# A helical minibinder against a Microbacteriaceae DUF2087 protein

The starting design was an 85-residue, three-helix minibinder, modeled with its first helix lying against a DUF2087 domain-containing protein from Microbacteriaceae. All structures, and every gain or loss in binding, were computed rather than measured.

Target sequence: MTEESSISWRAVVAALANAEARRAYAHVVLGHDVADAPPKSVRQLERAGLIVADGDRFIADGSALRTLLRETAEESPQAGPERYLRRDGRVDRYPSKPDDRVELLGFIAAHVIAPDERLAEPELNERLLRFDEDTARLRRHLVDYGVLSRTPSGSEYALSPAGEFSPH

Starting design: DDEEEEEAERLRRYIIYLYYYLLFAFRRRRRGGGRASERARELMRRLISIMAFFYYNGPKSMSLKELREIASELKSIVREVRRLQ

Structure prediction before any mutation:
Amino acid sequence: MTEESSISWRAVVAALANAEARRAYAHVVLGHDVADAPPKSVRQLERAGLIVADGDRFIADGSALRTLLRETAEESPQAGPERYLRRDGRVDRYPSKPDDRVELLGFIAAHVIAPDERLAEPELNERLLRFDEDTARLRRHLVDYGVLSRTPSGSEYALSPAGEFSPH
Amino acid sequence: DDEEEEEAERLRRYIIYLYYYLLFAFRRRRRGGGRASERARELMRRLISIMAFFYYNGPKSMSLKELREIASELKSIVREVRRLQ
């Protein structure tokens, strides 16, 4: 039994469940100073491997989190949205849980449209075909769940902007 | 407030999209070493750190300000990755 190995997912979860430690971690991730953070919160983050001392500062070292993610993923052969895809890359099923559905649809959109692209429907359908033979169904899911939007003219599709698009 | 929550929902979807967009952009880069590859690896480490915070902190518990900062950081990474191409 090795409760205090170098990296523990329980320690990571415990640190991030604490609001003060979570805020301190966010500041380190964003490159901010942590001088105002409680010392015990900083120590908790360091013990969990979420931050590492770098001279007089801390940096957020992602290696511990990558190790934990790899260990968790090896208990499950697939993690994330790929578990909803067949071996040929096409959607096997659309998840019923909303968070999982948004994840899958974001994954698909990232393959088929760039942040600043506008696509006519035939081009969008061509790109979607690799994910679903029923491209109209997939396209409807992308629009209904707010991942893509039709332009006001109705002739093109674009990534739904975070509150920037003014409706006509 | 319903308008703030709708904006937060849109930002969370946008952040998830940008994450996968960047992962795929990094994967498409097959060219080897040099300064461009070193910069891409640094950008990848930044991406992973930001997304670890996003997923494990609980995206639905984040403030609108925090979500905007994450989206801004990810957009900055998108711009830098595009310069490397």

From helix 1, the binder's Tyr17, Tyr20, Tyr21 and Phe24 covered a target helix and the loop after it, mainly from Phe107 to Pro115. The binder's Arg13 reached the target backbone at Tyr145 and Gly146, while its Tyr20 and Tyr55 hydrogen-bonded to the target's Glu103. Salt bridges joined binder Lys60 to target Asp99, and binder Arg82 to target Asp116.

All substitutions below were in the binder. Each mutant was compared with its parent, the best design up to that point.

## The middle of helix 1

The Arg10Glu/Tyr17Asn mutant was built from the starting design and was predicted to be a far weaker binder. No reliable pose emerged. Arg10 had only grazed the target, whereas Tyr17 had rested against the target's Ala109, Ala110, Pro115 and Leu159 and hydrogen-bonded to the Ile113 backbone. Asparagine is probably too short and polar for that hydrophobic site, though the charge reversal at position 10 may also have mattered.

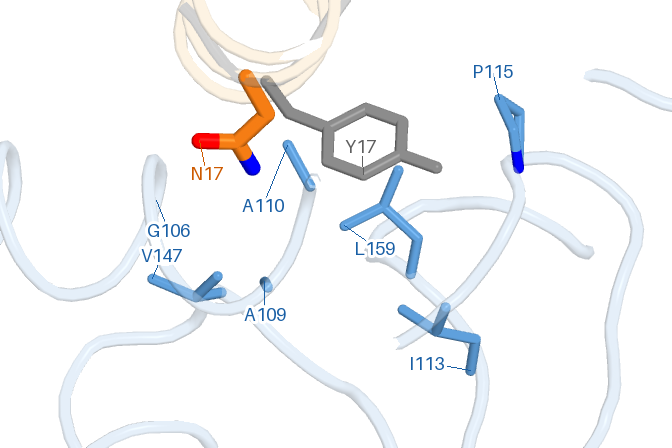
Tyr17Asn near target Ala109, Ala110, Ile113, Pro115 and Leu159, with the old side chain gray, the new one orange and target residues blue. Dashes in these pictures mark polar contacts in a single prediction; only those that persist from model to model count as bonds in the text.

Tyr21Lys with Phe53Val was likely a major setback for binding, and the complex could not be modeled with confidence. Tyr21 had lain against the target's Ala114 and Pro115, and a flexible, charged lysine is a poor substitute for a ring on such a surface. Phe53, in helix 2, had no lasting target contact but may have supported the binder's fold.

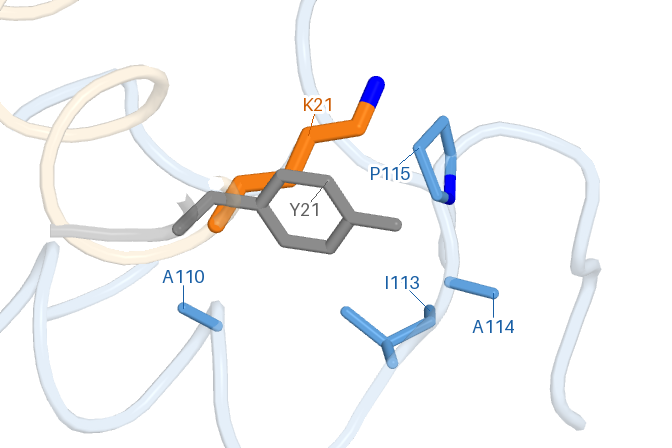
Tyr21Lys beside target Ala110, Ile113, Ala114 and Pro115.

After Tyr17Asn with Asn57Val, predicted binding was sharply reduced, again without a dependable pose. Asn57, in helix 2, had made no consistent contact with the target. Two mutants sharing Tyr17Asn had now fared alike, which pointed to the lost tyrosine, although it was never replaced alone.

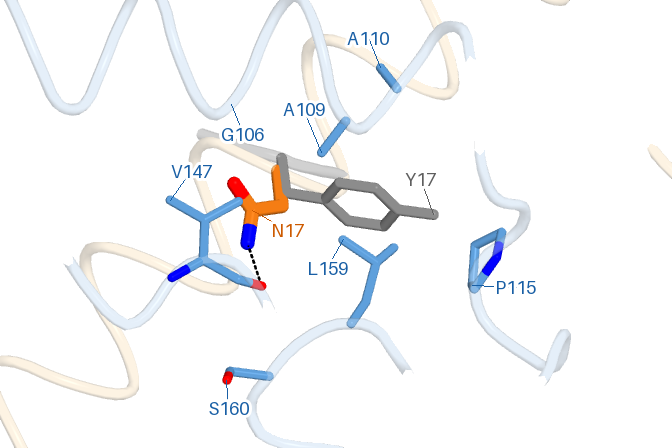
Tyr17Asn among target Gly106, Ala109, Ala110, Pro115 and Leu159.

Benchmarked against the parent, Tyr14Phe ranked higher for predicted binding and became the new parent. Tyr14 had touched the target's Leu159, and phenylalanine kept that contact while adding Glu164. The pose shifted so that helix 3 engaged further: the binder's Lys75 hydrogen-bonded to the Glu164 backbone and, along with Val78, met the target's Phe165. Removing the hydroxyl plausibly let the ring settle better in nonpolar surroundings.

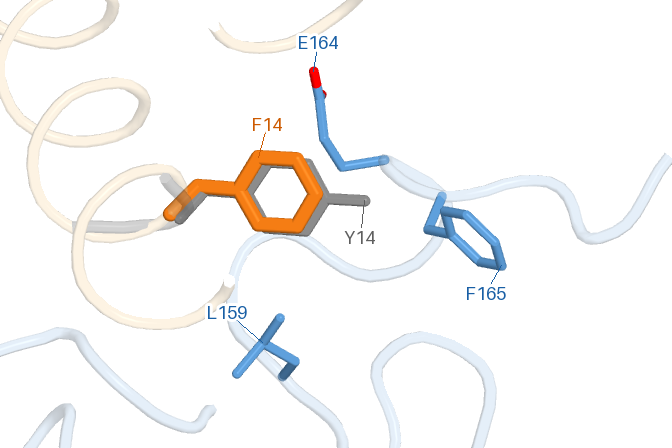
Tyr14Phe with target Leu159, Glu164 and Phe165.

The computed affinity of Tyr21Met/Arg45Leu came out far behind the parent's. Met21 still reached the target's Pro115 but no longer Ala114, while position 45, in helix 2, touched the target's Arg66 both before and after. The binder's Phe14 picked up target Phe165, but its Arg79 and Arg82 lost that residue, and Arg79 lost a hydrogen bond to the target's Ser166 backbone. Poorer coverage of the loop by methionine may have contributed.

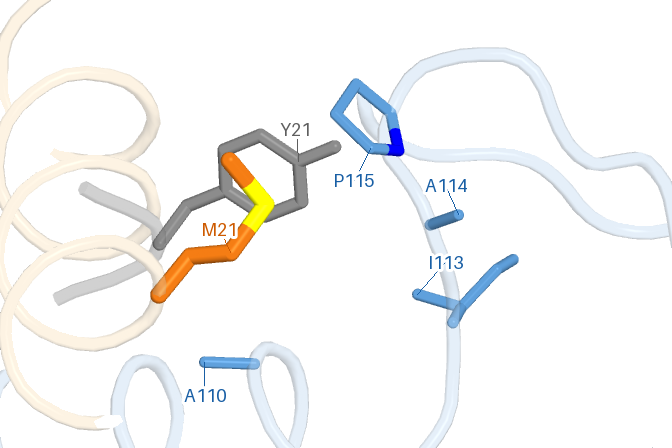
Tyr21Met next to target Ala110, Ile113, Ala114 and Pro115.

## Helix 2 and the following loop

The modeled complex suggested that Ala52Tyr with Lys60Ile loosened binding. Tyr52 reached the target's Trp9, where alanine had only skimmed other residues. Ile60, in the loop, could not keep lysine's salt bridge to the target's Asp99, and helix 3 lost contacts with target Glu164 and Phe165. The added aromatic contact apparently did not make up for these losses.

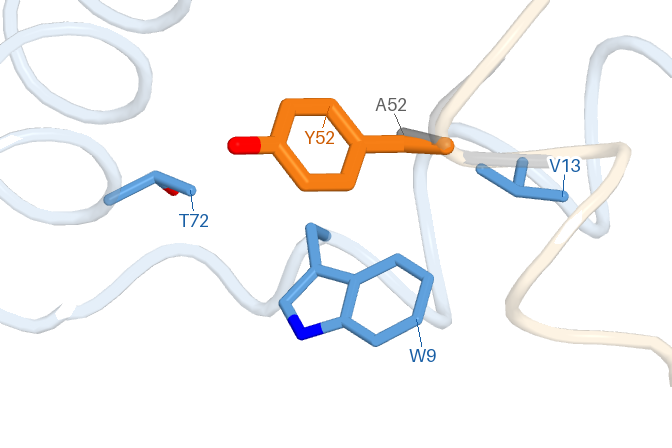
Ala52Tyr near target Trp9, Val13 and Thr72, with the old binder laid onto the new pose.

## Facing the target's Tyr145, Gly146 and Val147

The Arg10Pro/Arg13Ile mutant, made from the Tyr14Phe parent, was expected to bind much more weakly. Ile13 sat against the target's Val102, Tyr145 and Val147 but could not form arginine's hydrogen bonds to the backbone of Tyr145 and Gly146. Pro10, like Arg10, hardly reached the target. Proline lacks the amide hydrogen needed within a helix, so it may have strained helix 1.

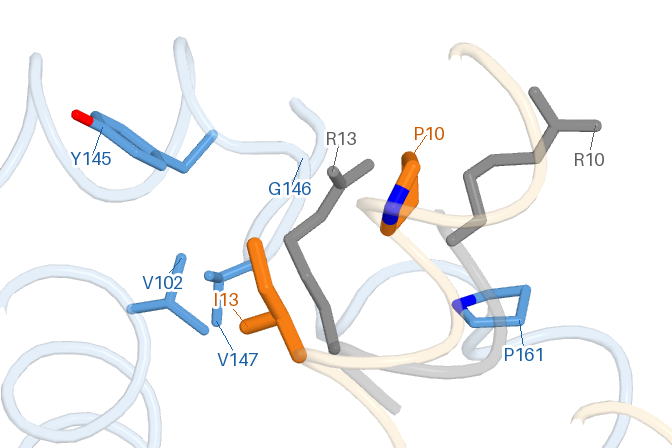
Arg13Ile and Arg10Pro with target Val102, Tyr145, Gly146, Val147 and Pro161.

Arg13Gln with Phe14Leu was likely a large step back in affinity. Gln13 kept the hydrogen bond to the target's Tyr145 backbone but lost Val102 and Gly146. Leu14 only brushed target Leu159 and Phe165, and in the shifted pose the binder's Lys75 lost its polar links to target Glu164. Leucine may have been too small to stand in for the ring.

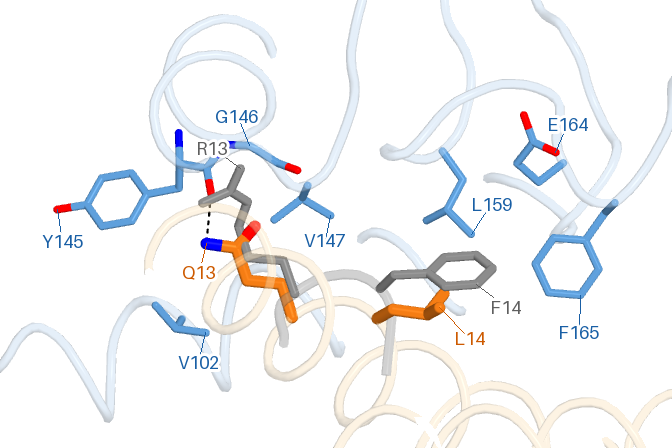
Arg13Gln and Phe14Leu near target Tyr145, Gly146, Leu159, Glu164 and Phe165.

Following Arg13Phe with Arg79Thr, modeled binding fell steeply. Phe13 traded the backbone hydrogen bonds for contact with the target's Val102, Tyr145 and Val147. In helix 3, Arg79 had touched target Phe165 and hydrogen-bonded to the Ser166 backbone, whereas the shorter threonine merely grazed His168. The pose moved, and either substitution could have been responsible.

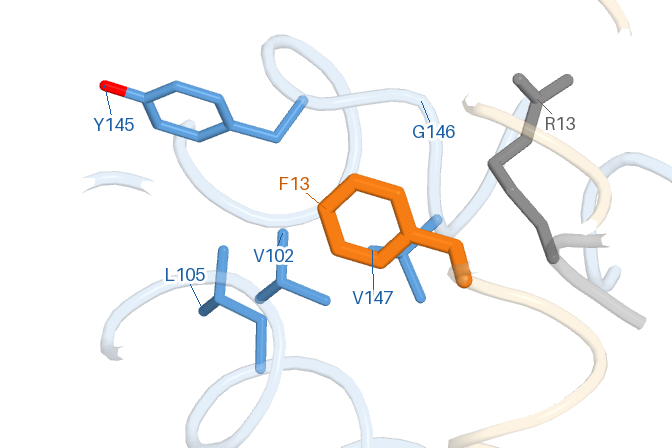
Arg13Phe among target Val102, Leu105, Tyr145, Gly146 and Val147.

Set against the parent, Arg13Ala/Lys75Met ranked higher for predicted binding, and both substitutions were carried forward. Ala13 gave up the backbone hydrogen bonds and touched only the target's Val147. Met75 exchanged lysine's contacts with target Glu164 and Phe165 for Pro115. As the pose shifted, the binder's Leu11 gained target Phe165 and its Tyr17 packed against Ile113, while Val78 and Arg79 left Phe165.

Arg13's hydrogen bonds were therefore dispensable here, and their loss alone seems an insufficient explanation for the earlier mutants. A small side chain may have let helix 1 seat better, or methionine may have suited the nonpolar proline; the pair did not separate these effects.

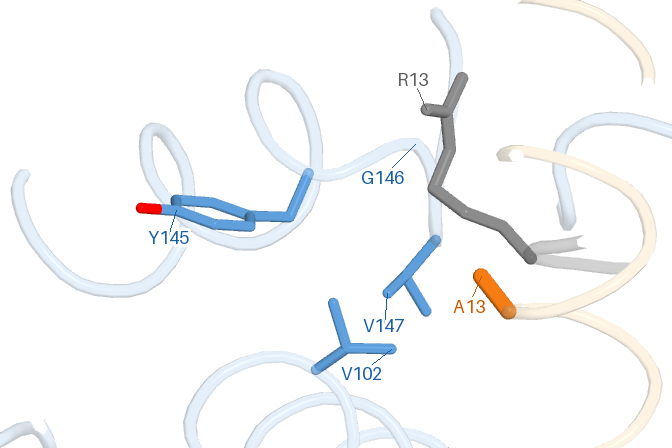
Arg13Ala facing target Val102, Tyr145, Gly146 and Val147.

## Around the target's Pro115 and Phe165

The predicted affinity of Leu18Tyr came out well below the new parent's, with no trustworthy pose. Leu18, in helix 1, had rested on the target's Pro115. As this was the only substitution, the position appeared to have no room for a larger ring with a polar tip.

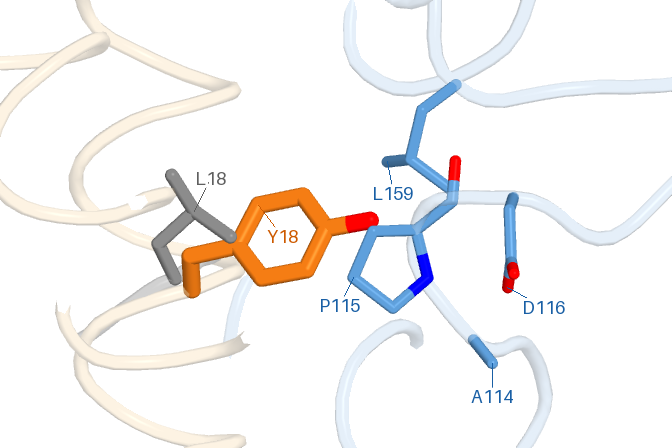
Leu18Tyr near target Ala114, Pro115, Asp116 and Leu159, with the mutant laid onto the parent's pose.

Modeling suggested that Tyr21Glu with Arg82Lys greatly loosened binding, and it left the pose uncertain. Glutamate put a charge where the ring had covered the target's Ala114 and Pro115. Lys82 retained the positive charge that arginine had paired with target Asp116, making position 21 the likelier cause.

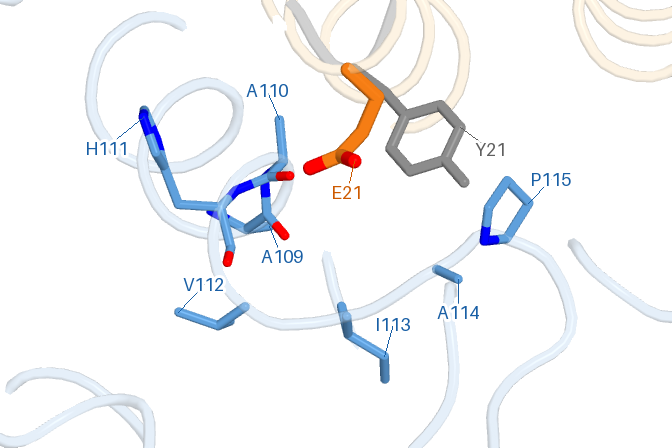
Tyr21Glu beside target Ala110 through Pro115, with the mutant laid onto the parent's pose.

The Ile16Met/Tyr21Phe mutant was computed to be a far weaker binder than its parent. Met16 added the target's Val102 to isoleucine's contact with Glu103, while Phe21 kept Pro115 but lost Ala114. The pose shifted, separating binder Met75 from Pro115 and breaking binder Tyr55's hydrogen bond to Glu103. A ring alone may not suffice at position 21, but Met16 could equally have displaced the helix.

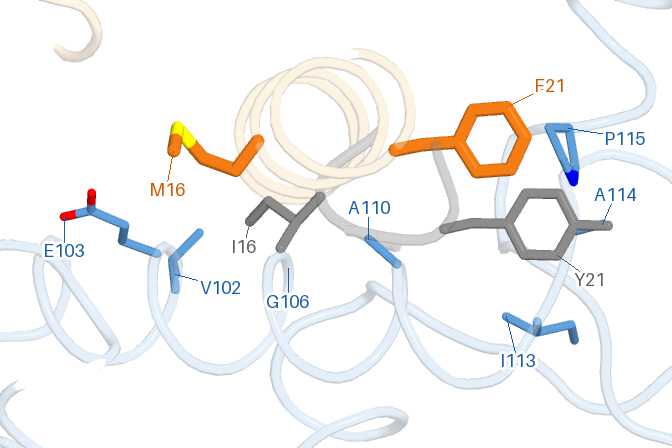
Tyr21Phe and Ile16Met with target Val102, Glu103, Ala114 and Pro115.

Phe14Gln with Leu18Ile was likely a severe setback for binding. Phe14 had by now been touching the target's Leu159, Pro161 and Phe165, and glutamine kept only Pro161. Ile18 lost leucine's contact with target Pro115, suggesting that shape mattered as well as hydrophobicity. The pose moved, and the binder's Leu11 and Met75 lost Phe165 and Pro115, respectively.

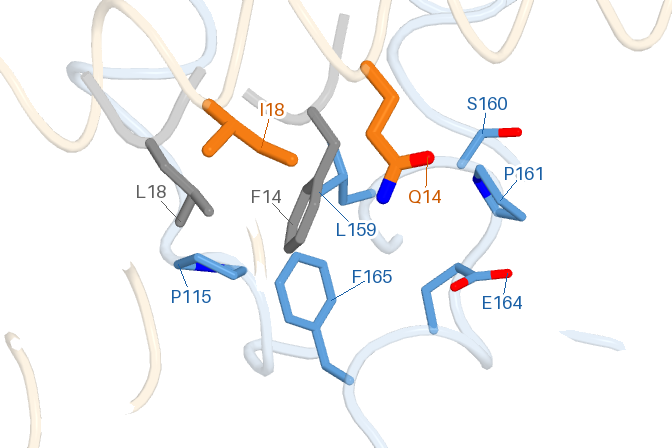
Phe14Gln and Leu18Ile near target Pro115, Leu159, Pro161 and Phe165.

With Ser72Pro, predicted binding dropped sharply. Ser72 had just skimmed the target's Phe165, so losing that contact explained little. Proline probably distorted helix 3, which would fit the shifted pose and the distant losses: binder Leu11 left Phe165, Tyr17 no longer packed against target Ile113, and Lys60 lost its salt bridge to target Asp99.

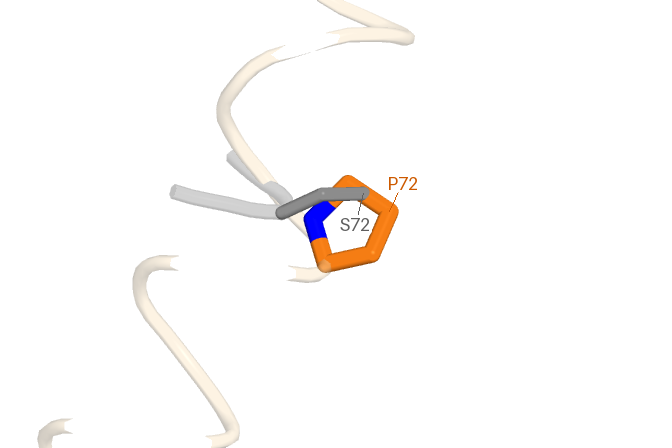
Ser72Pro with the old binder laid onto the new pose and no target residue near enough to be drawn.

## Beside the target's Glu103 and Asp144

Compared with the parent, Glu9Lys/Tyr19Lys ranked higher for predicted binding and was kept. Neither original helix 1 residue had made a lasting target contact. Lys9 hydrogen-bonded to the backbone of the target's Asp144 and lay against Tyr145, while Lys19 formed a salt bridge with target Glu103. The binder's Arg79 also regained its hydrogen bond to the target's Ser166 backbone. Long, positive side chains plausibly suited these acidic margins, though neither was tested alone.

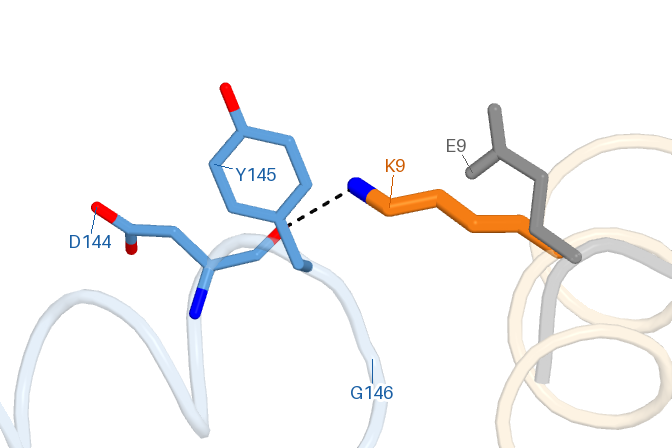
Glu9Lys beside target Asp144, Tyr145 and Gly146.

## The resulting interface

The best design overall carried Glu9Lys, Arg13Ala, Tyr14Phe, Tyr19Lys and Lys75Met. It was predicted to bind far better than the starting design, with a confidently modeled interface.

Final design: DDEEEEEAKRLRAFIIYLKYYLLFAFRRRRRGGGRASERARELMRRLISIMAFFYYNGPKSMSLKELREIASELMSIVREVRRLQ

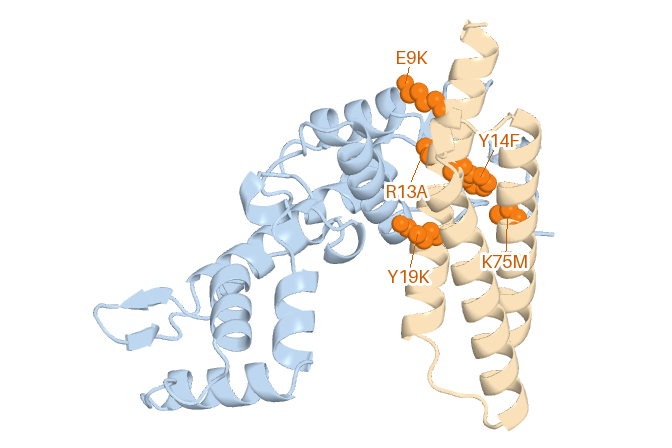
The whole final complex, with the target pale blue, the binder pale orange and side chains that differ from the start as orange spheres.

The predictions favored an aromatic and hydrophobic face on helix 1. Tyr17 spanned the target's Ala109, Ala110, Ile113, Pro115 and Leu159, and Tyr21 covered Ala114 and Pro115. Position 14 did best as phenylalanine against target Leu159, Pro161 and Phe165, and position 18 as leucine. The binder's Tyr20 and Phe24 covered target Phe107 but were never varied. Alanine at 13 was favored together with methionine at 75, which finally touched target Pro115, Phe165 and Pro167.

Around this core, the models favored positive side chains: Lys9 by the target's Asp144, Lys19 at Glu103, Lys60 at Asp99, Arg79 at the Ser166 backbone and Arg82 at Asp116.

They argued against extra bulk at 18 and proline within the helices. With less certainty, because those substitutions came in pairs, they also argued against shrinking the rings at 14 and 17 or making them more polar, replacing Tyr21, and putting large hydrophobic residues at 13.